# Fitting a helical minibinder to the strands of a bacterial enzyme

An exposed stretch of β-strands poses a chemical problem: aromatic rings, hydroxyl groups and charges lie side by side, and a binder must cover the nonpolar parts without leaving buried polar groups unpartnered. Here the target is an Actinomycetes enzyme of the catechol 2,3-dioxygenase-like lactoylglutathione lyase family, and an 87-residue minibinder meets it with its third and fourth helices.

Target sequence: MSVTSLYPVLMSRDVDAAASFYRDVIGFETTFESDWYVSLRLGAFELAILAYDHSTVPAGYRELPRGVIVNLEVGDVDAVHKQLAGRTGMNVVLPLRDEDFGQRHFIVAAPDGVLLDIIQPVAPSEDYASAYAQP

Starting binder: SIQELYEKFLQNPQVQALLQQIAQGQGEPDHQELQMIYLIRRFVMEEGLTLEEVQELWKMMQAVMEELWREAERLGISPEQRRRRQQ

This is the structural model for those sequences.
């Protein structure tokens, strides 16, 4: 199997609202836009938004997303949190915190039941990093 | 230019095959519209079109597809017309 691209198509009740969230709040760039389908990219990474009940969706599968977390690994989660925490209507469902597994992250509710987990992998502790930075 | 991008896009064998399919009254319009969107999306990723160029290309391709669907219907060979004859 030779995969040439991989991107989720997230089904939505309101394509314009979902696309606006990813574009204006998260910073994706629109690469195609219509009233029922929007393609987006952020660097090399893509996602798309599709009207959940569009006739090209097989019968029996015309539903909103369930049980989906989209991970965004970022260089500075505190800066991203500051940017997003000030926005009206932002739904932070997991407050910014460190995990025992070595990540610092927070989770927001995106449109249509999708969760965005915004993650900074934890670098070595200050004690560990100080040992490596010694001349 | 948009005209050069349009001509380059039309040289894609997959685009040509889709338009041929439509001209022959095959397939379903909604699926064909989605197929065209996928082809445009790939072209954008390869060529770096601006959103303005993408929207103009889409408008041009919608017009082409609509004319071909209309012509197939006029000739009595659209997918819906073929299904009715088979019932």
């Amino acid at each position: 199997m030779s995969v040439t691209s991989l991107y989720p198509v997230l089904m939505s009740r309101d394509v314009d609202a979902a696309a606006s969230f990813y574009r204006d709040v998260i910073g994706f760039e629109t690469t195609f836009e219509s009233d029922w389908y929007v393609s987006l990219r952020l660097g090399a990474f893509e996602l798309a938004i599709l009207a959940y009940d569009h006739s090209t969706v097989p019968a029996g599968y015309r539903e909103l997303p369930r049980g989906v977390i989209v991970n965004l690994e970022v260089g500075d989660v505190d800066a991203v949190h500051k940017q997003l925490a000030g926005r009206t209507g932002m739904n932070v469902v997991l407050p910014l915190r460190d995990e025992d597994f070595g990540q610092r992250h927070f989770i927001v509710a995106a449109p249509d039941g999708v969760l965005l987990d915004i993650i900074q992998p934890v670098a070595p502790s200050e004690d560990y990093a100080s040992a490596y930075a010694q001349p | 230019s948009i005209q050069e991008l349009y001509e380059k896009f039309l040289q894609n064998p997959q685009v040509q095959a889709l338009l041929q399919q439509i001209a022959q009254g095959q397939g379903e319009p909604d699926h064909q519209e989605l197929q065209m969107i996928y082809l445009i999306r790939r072209f954008v990723m390869e060529e770096g079109l601006t959103l303005e160029e993408v929207q103009e290309l889409w408008k041009m391709m919608q017009a082409v597809m609509e004319e071909l669907w209309r012509e197939a219907e006029r000739l009595g060979i659209s997918p819906e017309q073929r299904r009715r004859r088979q019932q």

All structures and binding changes below are computed, not measured in the laboratory. Each mutant is compared with the template, meaning the best design so far.

## R41H

Binder Arg41 lies against target Tyr7 and forms a salt bridge with target Glu46. The prediction for R41H is that binding is sharply up. His41 both packs against and hydrogen-bonds to target Thr31, Ser39 and Glu46, while binder Arg42 gains a salt bridge to Glu46 and binder Asp30 reaches target Thr56. The compact imidazole, able to donate and accept hydrogen bonds, probably suits this polar cluster better than a long arginine. This mutant becomes the template.

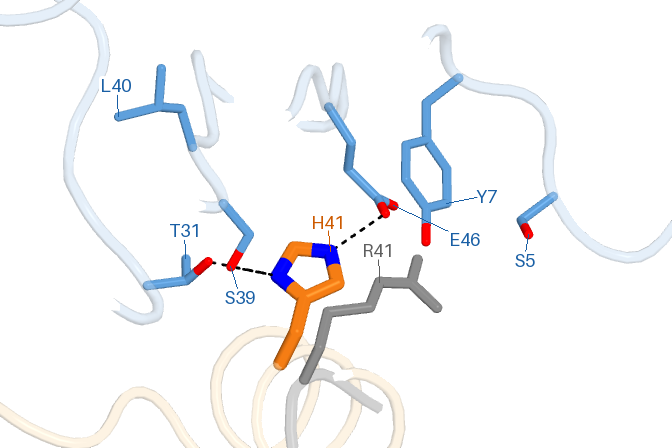
R41H near target Thr31, Ser39 and Glu46, with the old side chain gray, the new one orange and target residues blue. Each close-up shows one of several predicted models, with close polar atoms joined by dashes; some don't hold up in repeat predictions, and the text doesn't count them.

## E33W, V44L and M45Y

In the binder's third helix, Glu33 touches target Trp36, Val44 touches target Thr31, and Met45 rests on target Arg41 and Glu46. With E33W, V44L and M45Y in place, predicted binding falls steeply. No reliable bound arrangement emerges. Each substitution adds bulk, so crowding is plausible, but none can be singled out.

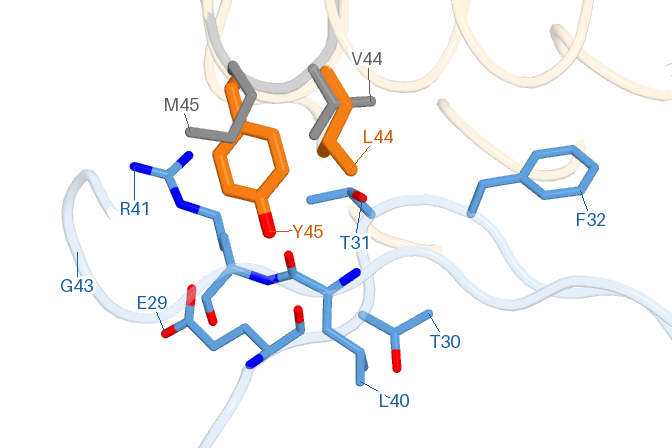
M45Y and V44L, laid onto the template's pose, near target Thr31, Phe32 and Arg41.

## E33Y, L34F and L51V

Binder Glu33 and Leu34 both meet target Trp36, and Leu34 also covers target Tyr37 and Thr56. Binder Leu51, in the fourth helix, only grazes target Thr30 and Glu33. The E33Y/L34F/L51V mutant, modelled with the target, is seemingly a much weaker binder. Its position is uncertain. The added rings may not fit beside the target's own, although their effect cannot be separated from that of L51V.

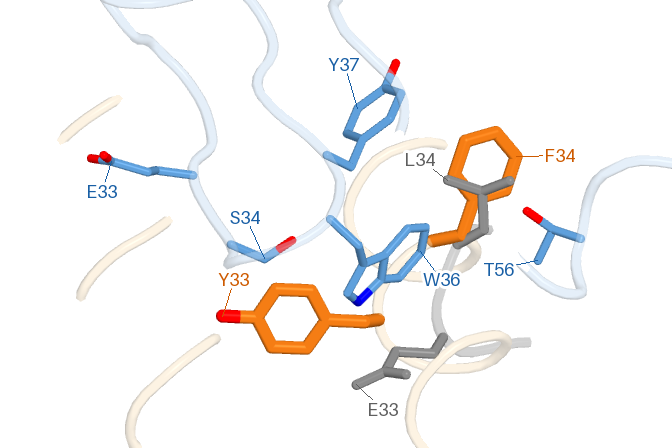
L34F and E33Y beside target Trp36, Tyr37 and Thr56.

## D30H

Binder Asp30 hydrogen-bonds to Ser55 and touches Thr56, both in a target loop. Once D30H is introduced, the predicted interaction weakens. His30 keeps the bond to Ser55 but loses Thr56, suggesting that the small carboxylate fits this loop more closely.

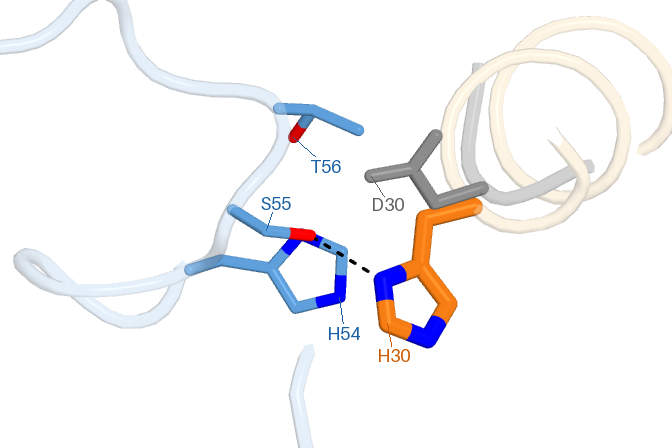
D30H beside target His54, Ser55 and Thr56.

## M45R

Binder Met45 lies across the oppositely charged target residues Arg41 and Glu46. Here M45R greatly lowers predicted binding. The complex cannot be modelled with confidence. Arginine could in principle pair with Glu46, but repulsion from target Arg41 may outweigh that.

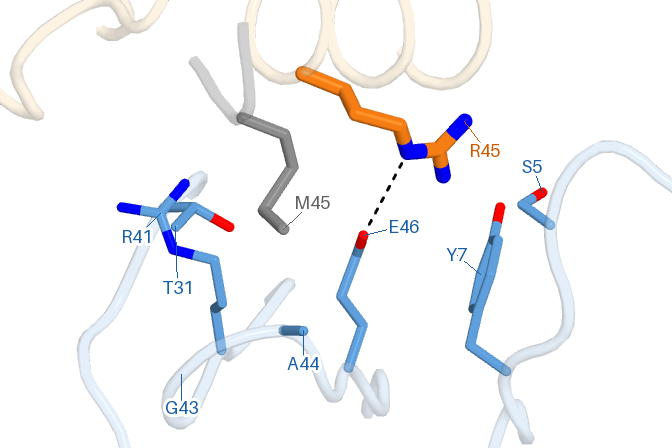
M45R near target Arg41, Ala44 and Glu46.

## I37Q, V44I and L51H

Binder Ile37 nestles against target Phe32, Trp36 and Tyr37. Binder Val44 meets target Thr31, and binder Leu51 brushes target Thr30 and Glu33. With I37Q, V44I and L51H, the binder is predicted to grip far less well. It finds no dependable placement. A polar amide among aromatic rings is a reasonable suspect, though the other substitutions may contribute.

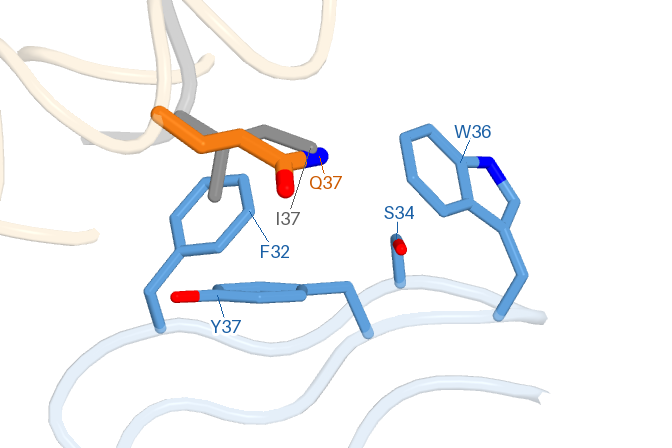
I37Q among target Phe32, Trp36 and Tyr37.

## I37Y

This mutant changes only binder Ile37, the residue against target Phe32, Trp36 and Tyr37. The computed verdict on I37Y is that binding is far down. Again the binding geometry is unresolved. Taken with the glutamine mutant, this suggests a space suited to a compact aliphatic group, with little tolerance for extra length or polarity.

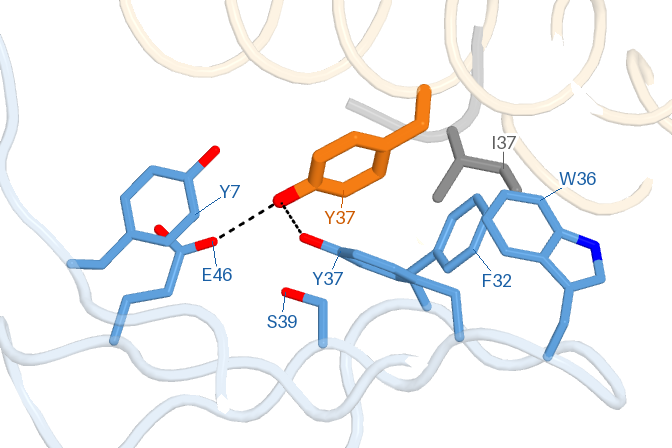
I37Y among target Phe32, Trp36, Tyr37 and Ser39.

## H31L, E33M and R42K

Binder His31 touches target Thr56, binder Glu33 touches target Trp36, and binder Arg42 pairs with target Glu46. With H31L, E33M and R42K in place, predicted binding drops sharply. There is no trustworthy complex to inspect, so the cause remains open. Lysine preserves the charge at position 42, but its individual effect is unknown.

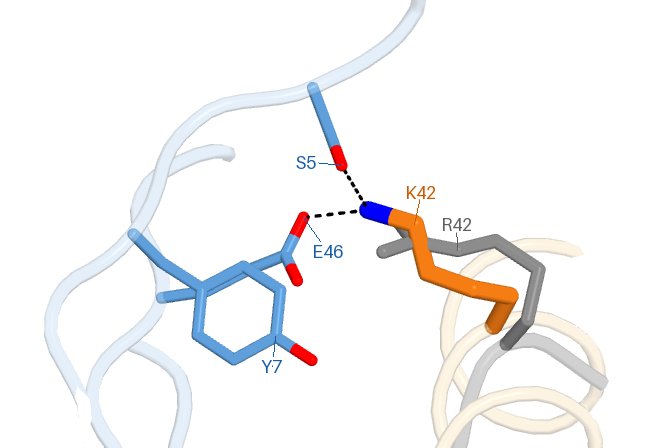
R42K near target Ser5, Tyr7 and Glu46.

## M45T

The template still has Met45 resting on target Arg41 and Glu46. The M45T mutant is, in the model, a much weaker binder. It has no well-defined docking position. Threonine is short, β-branched and less comfortable in a helix. Since arginine also fares badly, the site probably favors methionine's combination of reach, flexibility and neutrality.

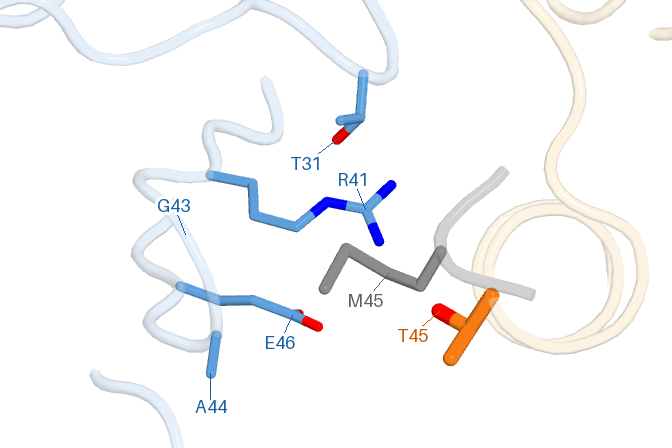
M45T near target Thr31, Arg41 and Glu46.

## Y38Q

Binder Tyr38 packs against target Tyr37. Once Y38Q is introduced, the modelled interaction strengthens. Gln38 hydrogen-bonds to that tyrosine, and binder Met45 gains contact with target Ala44. A slim amide apparently serves the target's phenol better than a second ring does. Y38Q joins R41H in the template.

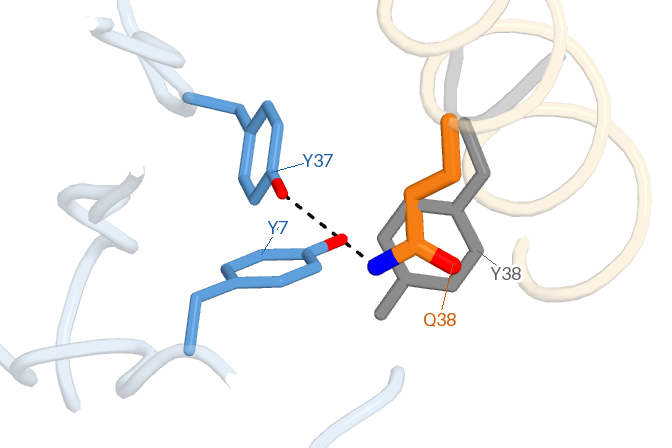
Y38Q near target Tyr7 and Tyr37.

## E33D, Q38R and V44L

Binder Glu33, Gln38 and Val44 contact target Trp36, Tyr37 and Thr31, respectively. Together, E33D, Q38R and V44L lower predicted binding greatly. Leu44 still meets Thr31, but Asp33 scarcely reaches Trp36, and Arg38 only skims target Tyr7, Val9 and Tyr37, without the hydrogen bond. Binder Arg42 loses its salt bridge and binder Met45 loses target Ala44. New contacts by binder Asp30, Leu51 and Gln55 apparently cannot make up for these losses, which cannot be assigned to one substitution.

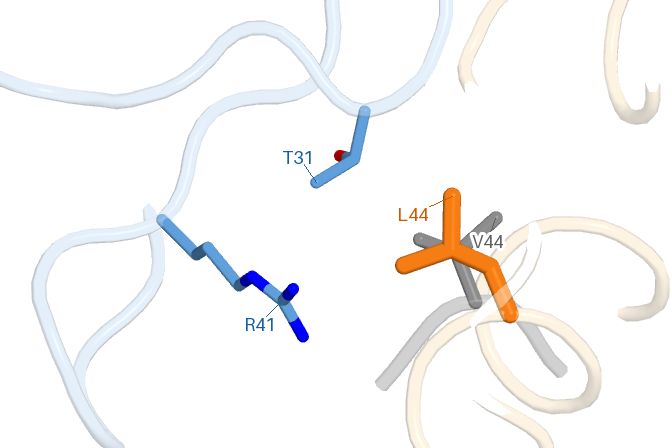
V44L near target Thr31 and Arg41.

## S1G

Binder Ser1, at the amino terminus, has no lasting contact with the target. With S1G, the binder is expected to grip about as well as before. Glycine makes no contact either, which probably explains the indifference. The template keeps serine.

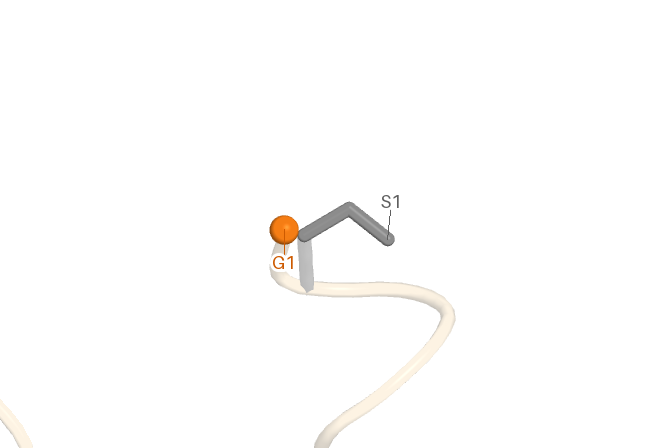
S1G, with no target residue close enough to draw.

## Q3E

Binder Gln3 sits in the first helix and does not engage the target. The prediction for Q3E is that binding is essentially flat. The new charge likewise finds no target partner, and the substitution is not carried forward.

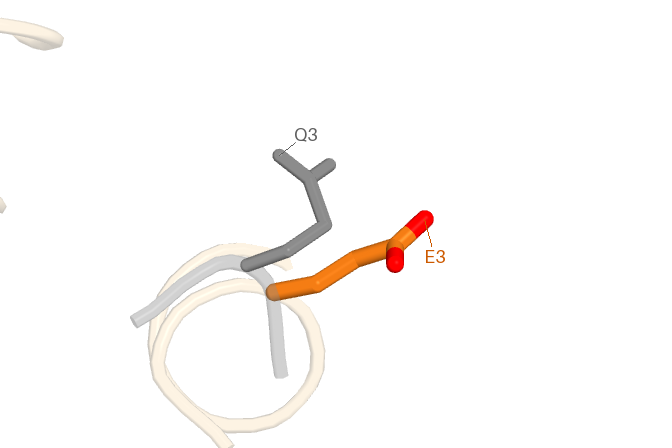
Q3E, with no target residue near enough to show.

## H41R

Binder His41 hydrogen-bonds to target Thr31, Ser39 and Glu46. With H41R restoring the original residue, predicted binding falls steeply. Arginine touches target Tyr7, Ser39 and Glu46 and forms a salt bridge with the last, but histidine's hydrogen-bond network is gone. Binder Gln38 also loses its bond to target Tyr37, and binder Arg42 its links to target Ser5 and Glu46. Histidine thus seems to help position its neighbors as well.

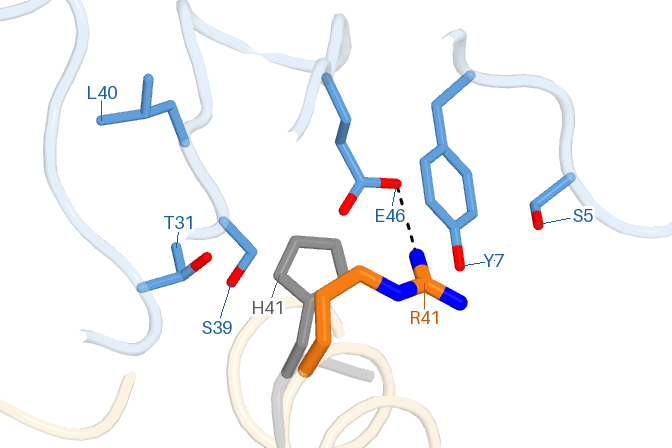
H41R near target Tyr7, Thr31, Ser39 and Glu46.

## V54A, A63P and E66R

In the binder's fourth helix, Val54 packs on target Phe32, while Ala63 and Glu66 make no steady target contact. The V54A/A63P/E66R mutant, modelled in the complex, is seemingly a stronger binder. Ala54 only brushes target Thr31 and Phe32, but binder Leu51 and Gln55 now pack on Phe32, and Leu51 also on target Thr30. Binder Glu33 leaves target Trp36, and Pro63 and Arg66 remain off the interface. A smaller side chain may let the helix settle closer, or proline may reshape it; no mutant separates these effects. All three substitutions enter the template.

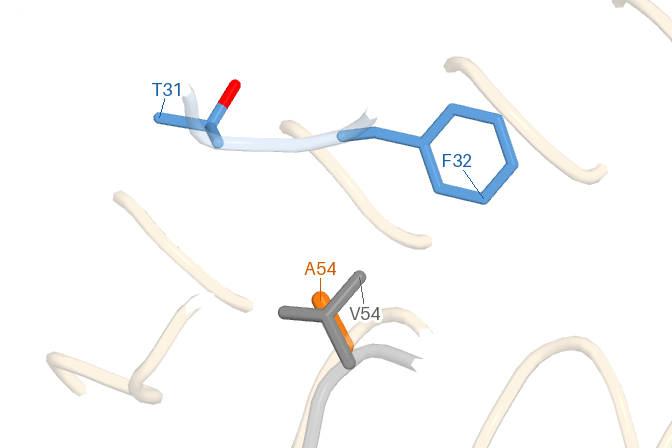
V54A beside target Thr31 and Phe32.

## R42V

Binder Arg42 forms a salt bridge with target Glu46. Once R42V is introduced, the predicted interaction weakens. Valine makes no persistent contact, presumably because it lacks both the reach and the charge. Arginine is retained.

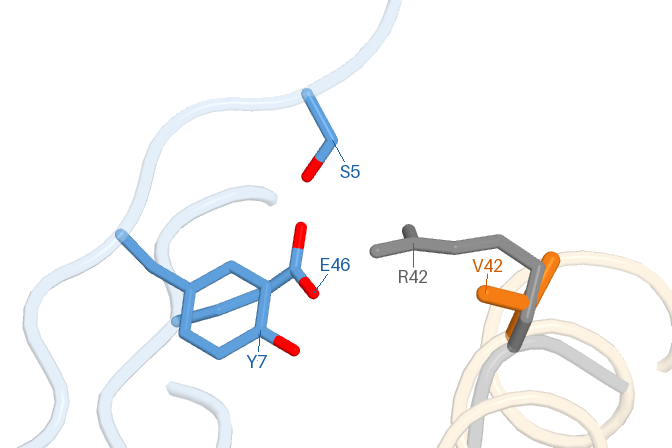
R42V near target Ser5, Tyr7 and Glu46.

## What this target wants from a binder

The best design carries Y38Q, R41H, V54A, A63P and E66R. It is predicted to bind far better than the starting design, with a confidently modelled interface.

Final binder: SIQELYEKFLQNPQVQALLQQIAQGQGEPDHQELQMIQLIHRFVMEEGLTLEEAQELWKMMQPVMRELWREAERLGISPEQRRRRQQ

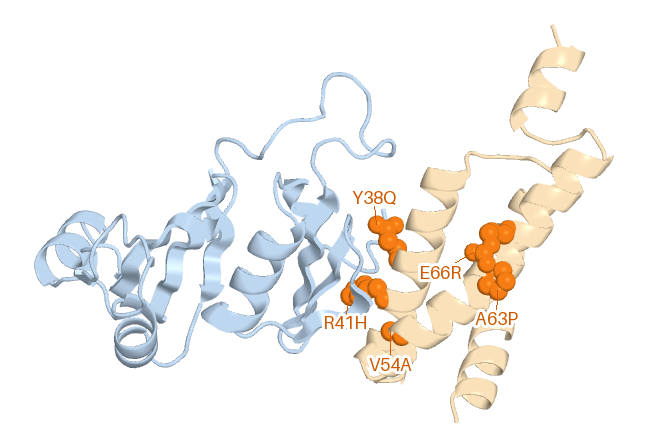
The final complex, with the target pale blue, the binder pale orange and side chains that differ from the start as orange spheres.

The predictions favor nonpolar cover for the target's aromatic patch. Binder Leu34 and Ile37 lie against target Trp36 and Tyr37, while binder Ile37, Leu51, Gln55 and Trp58 surround target Phe32. Gln55 also bonds to the backbone of target Glu33. Alanine at binder position 54 is favored, but only as tested alongside Pro63 and Arg66.

For the polar groups, the predictions favor closely matched partners, above all binder His41 against target Thr31, Ser39 and Glu46. Binder Arg42 supplies the positive charge for Glu46, binder Gln38 an amide for target Tyr37, and binder Asp30 a small acceptor for target Ser55. Nearby, binder Met45 offers a flexible, neutral chain to target Arg41 and Glu46, while binder Val44 and His31 rest on target Thr31 and Thr56, respectively.

The predictions argue against tyrosine at binder position 37, arginine at 41, arginine or threonine at 45, valine at 42 and histidine at 30. Every mutant altering binder Glu33 or Val44 also fares badly, but always with other substitutions present, so the needs of those positions remain unsettled.